Fitting a nanobody to the helices of an ATP synthase subunit

A helical surface that mixes acidic, basic and greasy side chains poses a chemical problem: a binder must cover the nonpolar patches while finding partners for any charges it buries. The target here was F0F1-type ATP synthase membrane subunit b/b from Anoxybacillus, possibly just one domain of it.

Target sequence: MNSYAGDMDEIQKRTEELLTLLVKDGVAYEEQYLKQAVEQLARVVYDLTVVVLNEHIDRETTLQATKTKMKITCNLLENG

Starting nanobody: QVKLEESGGGLVQAGGSLRLSCAASGSTSSIYAMGWFRQAPGKEREFVADISLKLGSIYYADSVKGRFTIYRDNYKNTVYLQMNSLKPEDTAVYYCNAWVLRPPPYYWGQGTQVTVSS

Modelled complex:
Amino acid sequence: MNSYAGDMDEIQKRTEELLTLLVKDGVAYEEQYLKQAVEQLARVVYDLTVVVLNEHIDRETTLQATKTKMKITCNLLENG
Amino acid sequence: QVKLEESGGGLVQAGGSLRLSCAASGSTSSIYAMGWFRQAPGKEREFVADISLKLGSIYYADSVKGRFTIYRDNYKNTVYLQMNSLKPEDTAVYYCNAWVLRPPPYYWGQGTQVTVSS
């Protein structure tokens, strides 16, 4: 069964994808899509700090939801 | 703390529609966003839709975009998921979710079964 480490790996890979998207030449982003991407990233950072700081939290369920926010973020920058 | 109660699930034919509701109670001022996840048997829980109650931003999974609409009641801590053009692959238990700015950040409802028959 997939574990906490697998979800963290996916978040890391999506972060690498995000940075790659941001450095592409000739891409313009609508301000609203950038604001939405920032909102989702802030929520990802919050989730990760909670996971690190709290020994008794359900890390697997939390990170299953968190990795989805990274996918949404990449889609916003890819399509906008 | 936050409590979530889902309703509106059921059995519907492919191509049909359902509306799910989720009412939040308790410490609702701490809720930043509400949304829906779903879980089919043998699969991981997957994101469906999310709405930020603070910024009004709305997000959908690619698999439901154009068919599902999430919206909120401005006078209640209630969100709705209007599901149109339903397909058998939409069959799952749908869980309401609240994301809050306190650990733990995720609160979940008990789930409501949606079954789409061909």
């Amino acid at each position: 069964m997939n574990s906490y480490a697998g979800d963290m790996d996916e978040i890391q890979k999506r972060t690498e994808e995000l940075l790659t998207l941001l450095v592409k030449d000739g891409v313009a982003y609508e301000e609203q899509y950038l604001k939405q991407a920032v909102e989702q990233l802030a929520r990802v950072v919050y989730d990760l700090t909670v996971v690190v700081l709290n020994e008794h939290i359900d890390r697997e369920t939390t990170l299953q939801a968190t990795k989805t926010k990274m996918k949404i973020t990449c889609n916003l920058l890819e399509n906008g | 703390q936050v409590k979530l109660e889902e309703s509106g699930g059921g059995l519907v034919q492919a191509g049909g529609s359902l509306r799910l509701s989720c009412a939040a109670s308790g410490s609702t001022s701490s809720i930043y966003a509400m949304g829906w996840f779903r879980q089919a048997p043998g699969k991981e829980r997957e994101f469906v839709a999310d709405i930020s109650l603070k910024l009004g931003s709305i997000y959908y999974a690619d698999s439901v975009k154009g068919r599902f609409t999430i919206y909120r009641d401005n006078y209640k801590n209630t969100v709705y998921l209007q599901m149109n053009s339903l397909k058998p692959e939409d069959t799952a238990v749908y869980y309401c979710n609240a994301w809050v700015l306190r650990p733990p950040p995720y609160y979940w409802g008990q789930g409501t079964q949606v079954t789409v028959s061909s």

Residues were numbered sequentially along each chain, without an antibody numbering scheme. All structures and outcomes came from prediction, and no affinity was measured. Each mutant was made from, and compared with, the best design so far, called the parent sequence.

The first mutant carried Y59→R in CDR2, where the tyrosine lay against target Q36, Q40 and I72 and hydrogen-bonded to E39. Predicted binding was greatly impaired, and no reliable bound arrangement emerged. A flexible, charged arginine was probably a poor substitute for a ring covering a partly nonpolar patch.

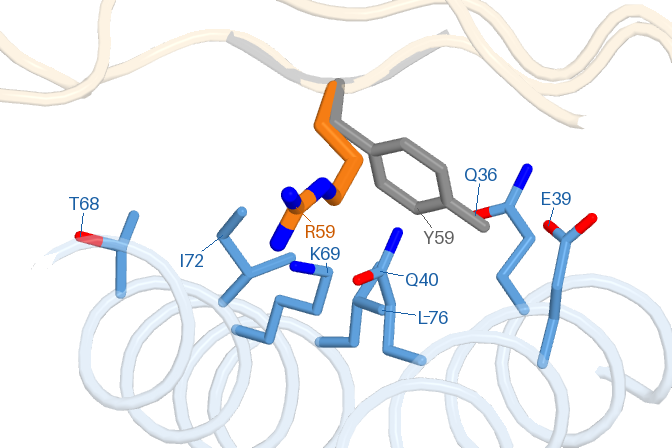
Y59→R, overlaid on the parent's pose near target Q36, E39, Q40 and I72, with the old side chain gray, the new one orange and target residues blue. Here and below, any dashes link polar atoms that lie close in one sampled model; the text goes by what most predictions agree on, which may be fewer bonds.

D50→T, also in CDR2, replaced an aspartate that formed a salt bridge with target R43. The edit likely made the nanobody a far looser binder. The model could not place it with confidence, plausibly because a neutral threonine left R43 without its countercharge.

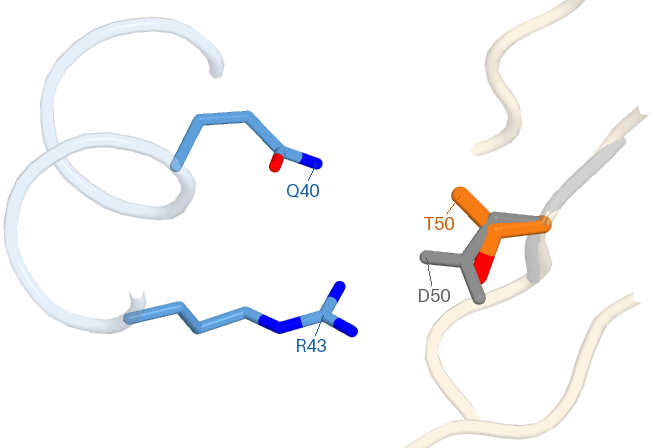
D50→T, overlaid on the parent's pose beside target Q40 and R43.

In CDR3, W99→K replaced a tryptophan that rested on target R43 and Y46 and hydrogen-bonded to D47. The predicted outcome was a steep decline, again without a dependable complex. Lysine might have paired with D47, but it offered no flat surface and probably brought positive charge too near R43.

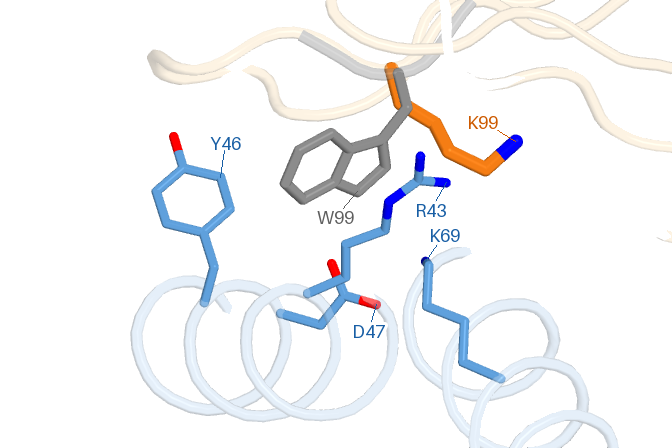
W99→K among target R43, Y46, D47 and K69.

The next mutant combined L55→M, W99→Y and P105→R. Besides the tryptophan's contacts, this involved L55 of CDR2, against target K35 and E39, and P105 of CDR3, against Y46 and V50. Modelled binding was impaired. Y99 kept the tryptophan's partners, but M55 retained only E39 and R105 found no lasting contact. The backbone hydrogen bonds from binder L101 and R102 to target Y46 also vanished, suggesting a shifted loop, though no single edit could be blamed.

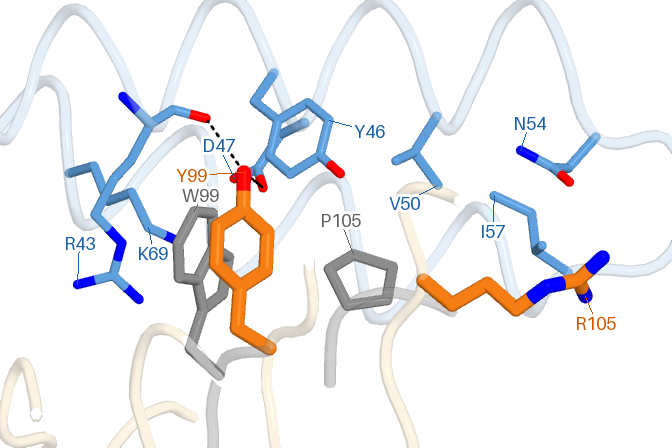
W99→Y and P105→R near target R43, Y46, D47 and V50.

W99→F put a different ring in place of the tryptophan that touched target R43, Y46 and D47. It likely gave a looser binder than the parent sequence. Phenylalanine still covered R43 and Y46 but had no donor for D47, so the tryptophan's hydrogen bond probably mattered along with its bulk.

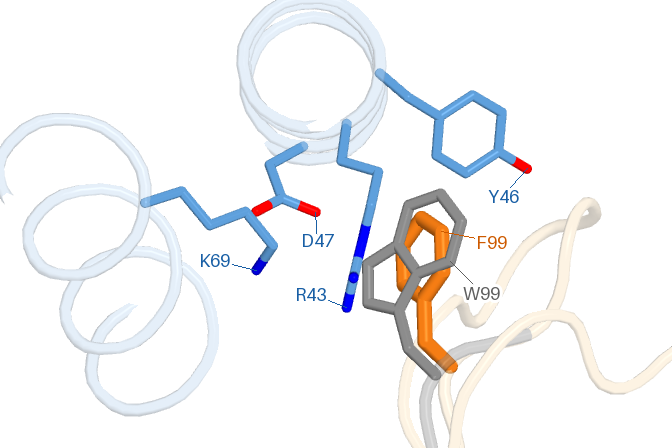
W99→F beside target R43, Y46 and D47.

S52→T, Y59→Q and Y106→M came together. S52 in CDR2 and Y59 had both hydrogen-bonded to target E39, while Y106 in CDR3 had bonded to D47 and K69 and leaned on T62 and A65. The computed result was a large decline, with no trustworthy placement. Removing two aromatic rings and their hydroxyls could explain it, but the edits were not separable.

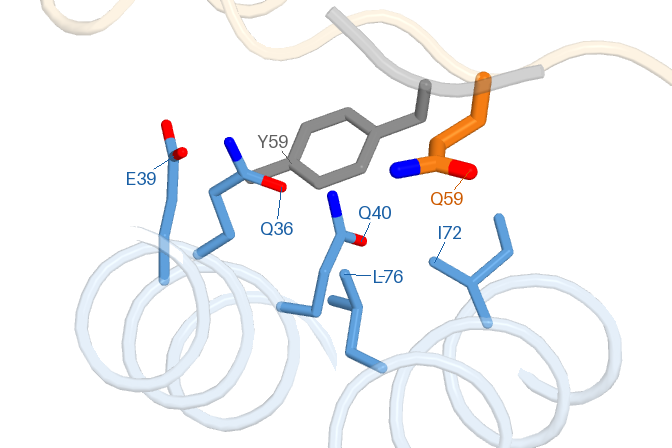
Y59→Q near target Q36, E39, Q40 and I72.

Another mutant carried Y32→R, L55→I and Y59→K. Y32 in CDR1 had covered target E39 and R43 and hydrogen-bonded to E39, a residue that L55 and Y59 also touched. Binding was predicted to be impaired. R32 made no stable contact, I55 lost K35, and K59 bonded to Q36 and lay on I72 and L76. Two hydrogen bonds to E39 were gone, and the added positive charges apparently did not compensate.

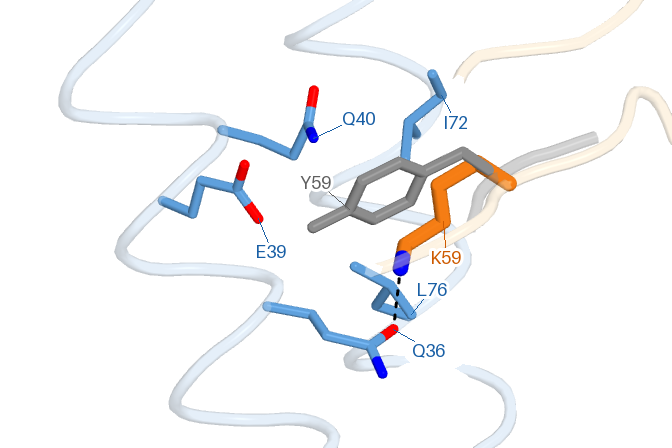
Y59→K near target Q36, E39, I72 and L76.

P104→I changed a CDR3 proline that rested on I57, in a loop of the target. It likely made the nanobody a tighter binder, and this mutant became the parent sequence. Isoleucine reached target N54 as well as I57, so a larger nonpolar side chain seemed to fill this edge of the site better.

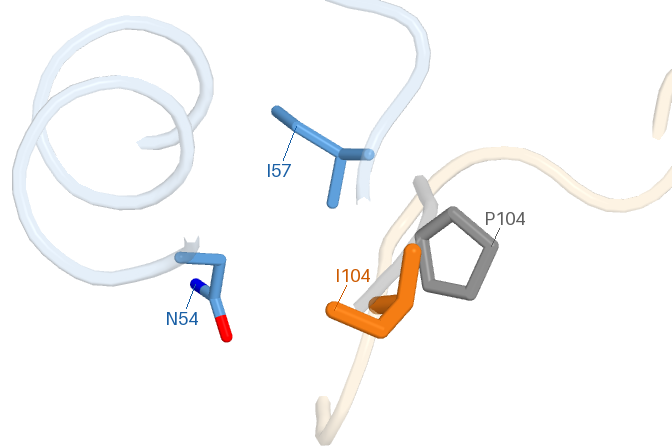
P104→I beside target N54 and I57.

V100→T altered a CDR3 valine that only grazed target Y46. The predicted outcome was essentially no change, and the parent sequence stayed. Threonine grazed Y46 too, although binder I104 lost contact with target I57. With a similar shape and so little contact, the added hydroxyl probably mattered little.

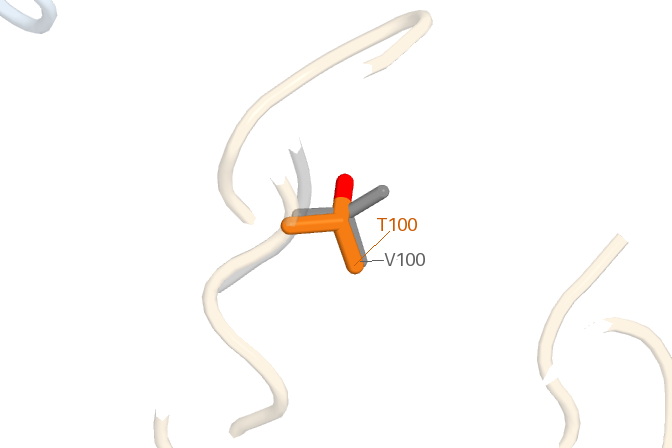
V100→T, with no target residue close enough to be drawn.

T28→I, S57→N and Y59→M were made together. T28 in CDR1 had no regular target contact, S57 in CDR2 hydrogen-bonded to target E39, and Y59 spanned Q36, E39, Q40 and I72. Predicted binding was improved, and all three edits were carried forward. I28 stayed clear of the target, N57 kept the E39 bond and added packing on Q36, and M59 lay against Q40, K69 and I72. The backbones of binder F47 and I58 gained hydrogen bonds to target Q64 and Q36, respectively. Uncharged, flexible methionine may have let the surfaces settle together, though its contribution was not isolated.

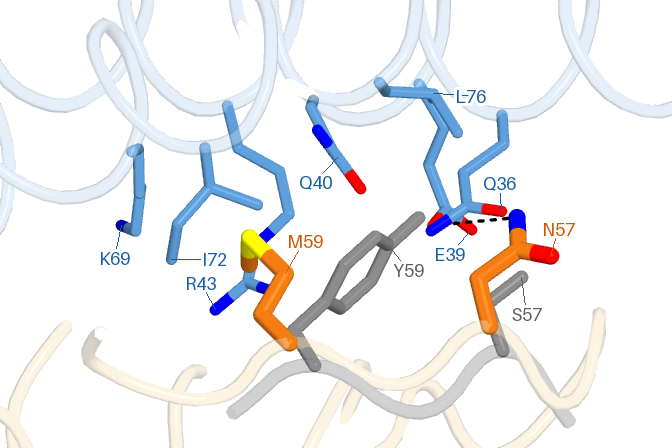
Y59→M and S57→N near target Q36, E39, Q40, K69 and I72.

Y32→T replaced the CDR1 ring that covered target E39 and R43 and hydrogen-bonded to E39. It likely produced a much looser binder. Threonine made no persistent contact; despite its hydroxyl, it was presumably too short to reach the helix.

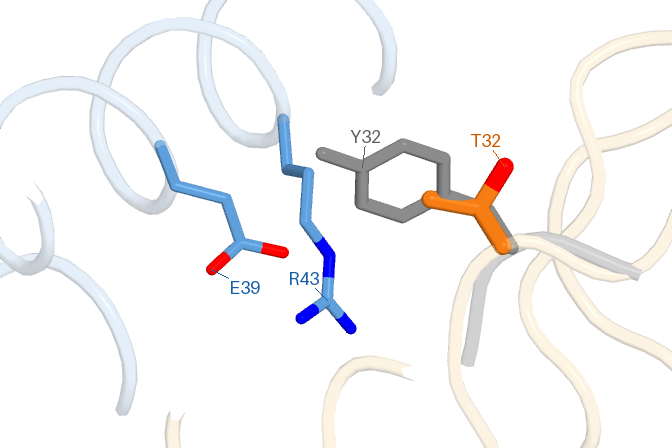
Y32→T beside target E39 and R43.

The next edits were I58→R, V100→T and P103→R. I58 in CDR2 bonded to target Q36 through its backbone, while V100 and P103 in CDR3 merely brushed Y46. The computed outcome was an improvement, and this mutant became the parent sequence. R58 kept the backbone bond, T100 stayed marginal, R103 hydrogen-bonded to target N54, and binder I104 regained packing there. Since V100→T alone had been neutral, the arginines were the likelier source, perhaps through the longer reach of R103.

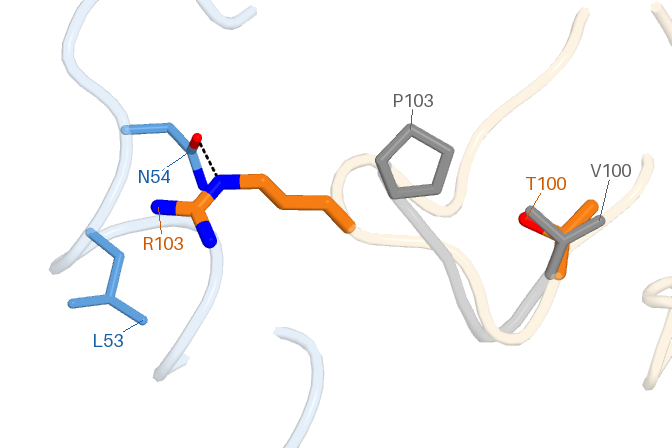
P103→R and V100→T, with target L53 and N54.

L55→F, R58→H and I104→T changed residues that touched, respectively, target K35 and E39, Q36, and N54 and I57. Modelled binding was severely impaired. F55 only skimmed its partners, H58 lost the Q36 bond, and T104 scarcely reached N54. Both CDR2 and CDR3 gave up contacts, so the cost may have been shared.

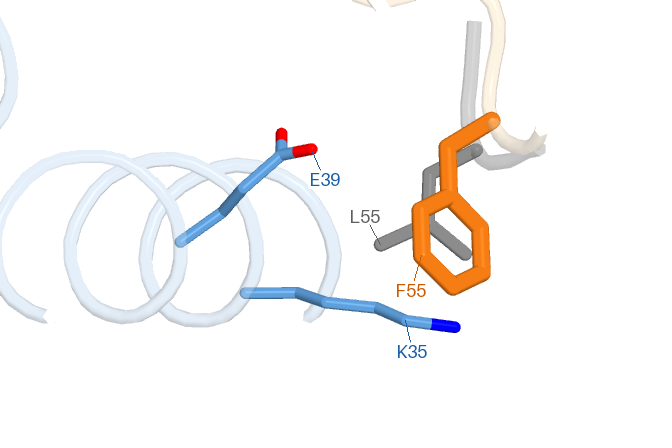
L55→F beside target K35 and E39.

Y32→R, M59→E and R103→W replaced the ring on target E39 and R43, the methionine on Q40, K69 and I72, and the arginine bonded to N54. Together they likely made a far looser binder. W103 packed on target L53 and N54 and hydrogen-bonded to N54, but R32 again found no partner, and E59 sat against nonpolar I72 and L76. The missing ring and an ill-placed charge probably outweighed anything the tryptophan offered.

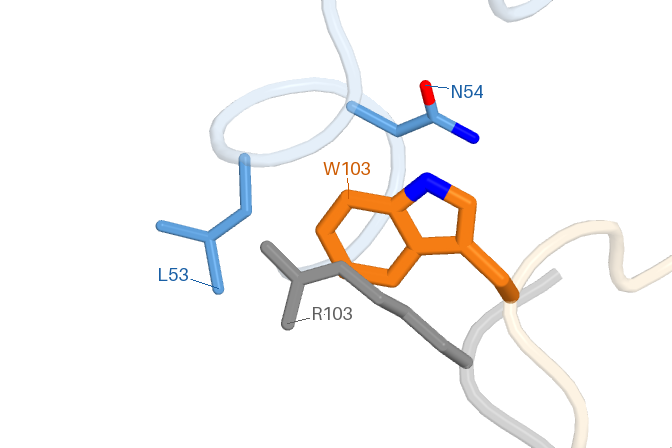
R103→W beside target L53 and N54.

Y106→D replaced the CDR3 tyrosine that hydrogen-bonded to target D47 and K69 and packed on D47 and T62. The predicted outcome was a sharp decline. Aspartate lost those interactions and placed its negative charge near D47, where repulsion probably added to the cost of losing the ring.

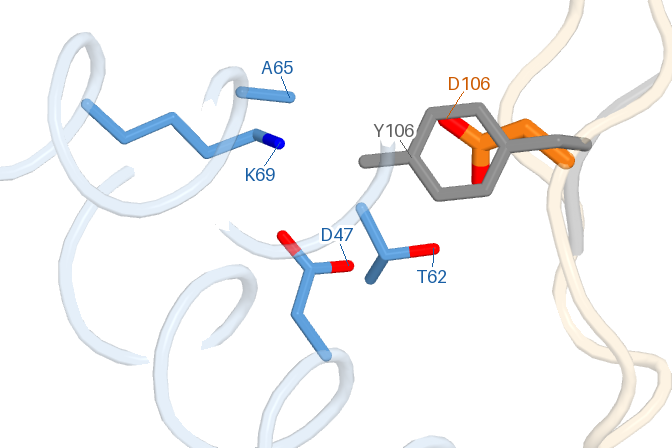
Y106→D among target D47, T62, A65 and K69.

Y32→S, W99→Y and R103→K changed the residues on target E39 and R43, on R43, Y46 and D47, and on N54, respectively. Computed binding was greatly impaired. Y99 still touched Y46 and bonded to D47, but S32 lost hold of the target and K103 hardly met N54. The short side chain at 32 was a likely contributor, given the result with threonine alone.

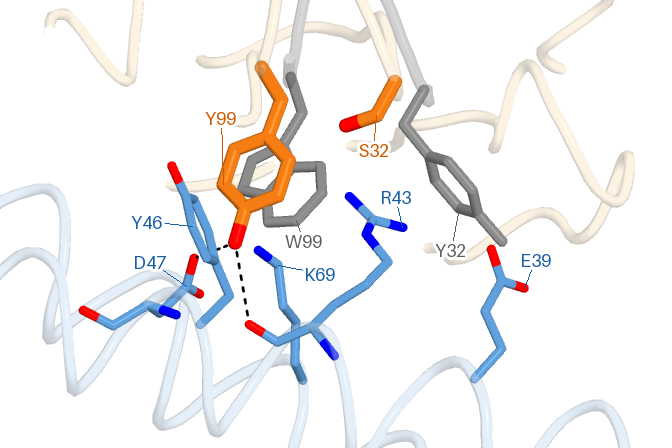
W99→Y and Y32→S near target E39, R43, Y46 and D47.

The best design overall carried T28→I, S57→N, I58→R, Y59→M, V100→T, P103→R and P104→I. It had a confidently modelled interface and was predicted to bind far better than the starting nanobody.

Final sequence: QVKLEESGGGLVQAGGSLRLSCAASGSISSIYAMGWFRQAPGKEREFVADISLKLGNRMYADSVKGRFTIYRDNYKNTVYLQMNSLKPEDTAVYYCNAWTLRRIPYYWGQGTQVTVSS

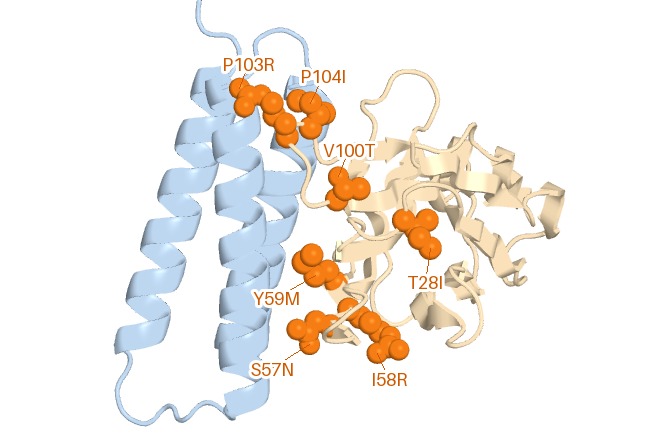
The final complex, with the target pale blue, the binder pale orange and side chains that differ from the start as orange spheres.

For this target, the predictions favored a binder that met the charged helical face with rings able to hydrogen-bond: Y32 at target E39 and R43, W99 at R43, Y46 and D47, and Y106 at D47 and K69. They also favored an acidic residue at binder position 50 opposite target R43. The best design kept the small polar S52 and N57 bonded to target E39, with L55 and P105 supplying packing, though these positions were varied only in combinations.

Toward the edges, the predictions favored a larger nonpolar residue at binder position 104 and, less certainly, a long hydrogen-bond donor at 103, both facing the target loop around N54. Binder position 59 fared best with tyrosine or methionine over target I72, while 100 accepted valine or threonine. The changes to avoid were short or charged residues at 32, charge at 59, loss of the acid at 50, loss of the ring or its donor at 99, and an acid at 106 beside target D47.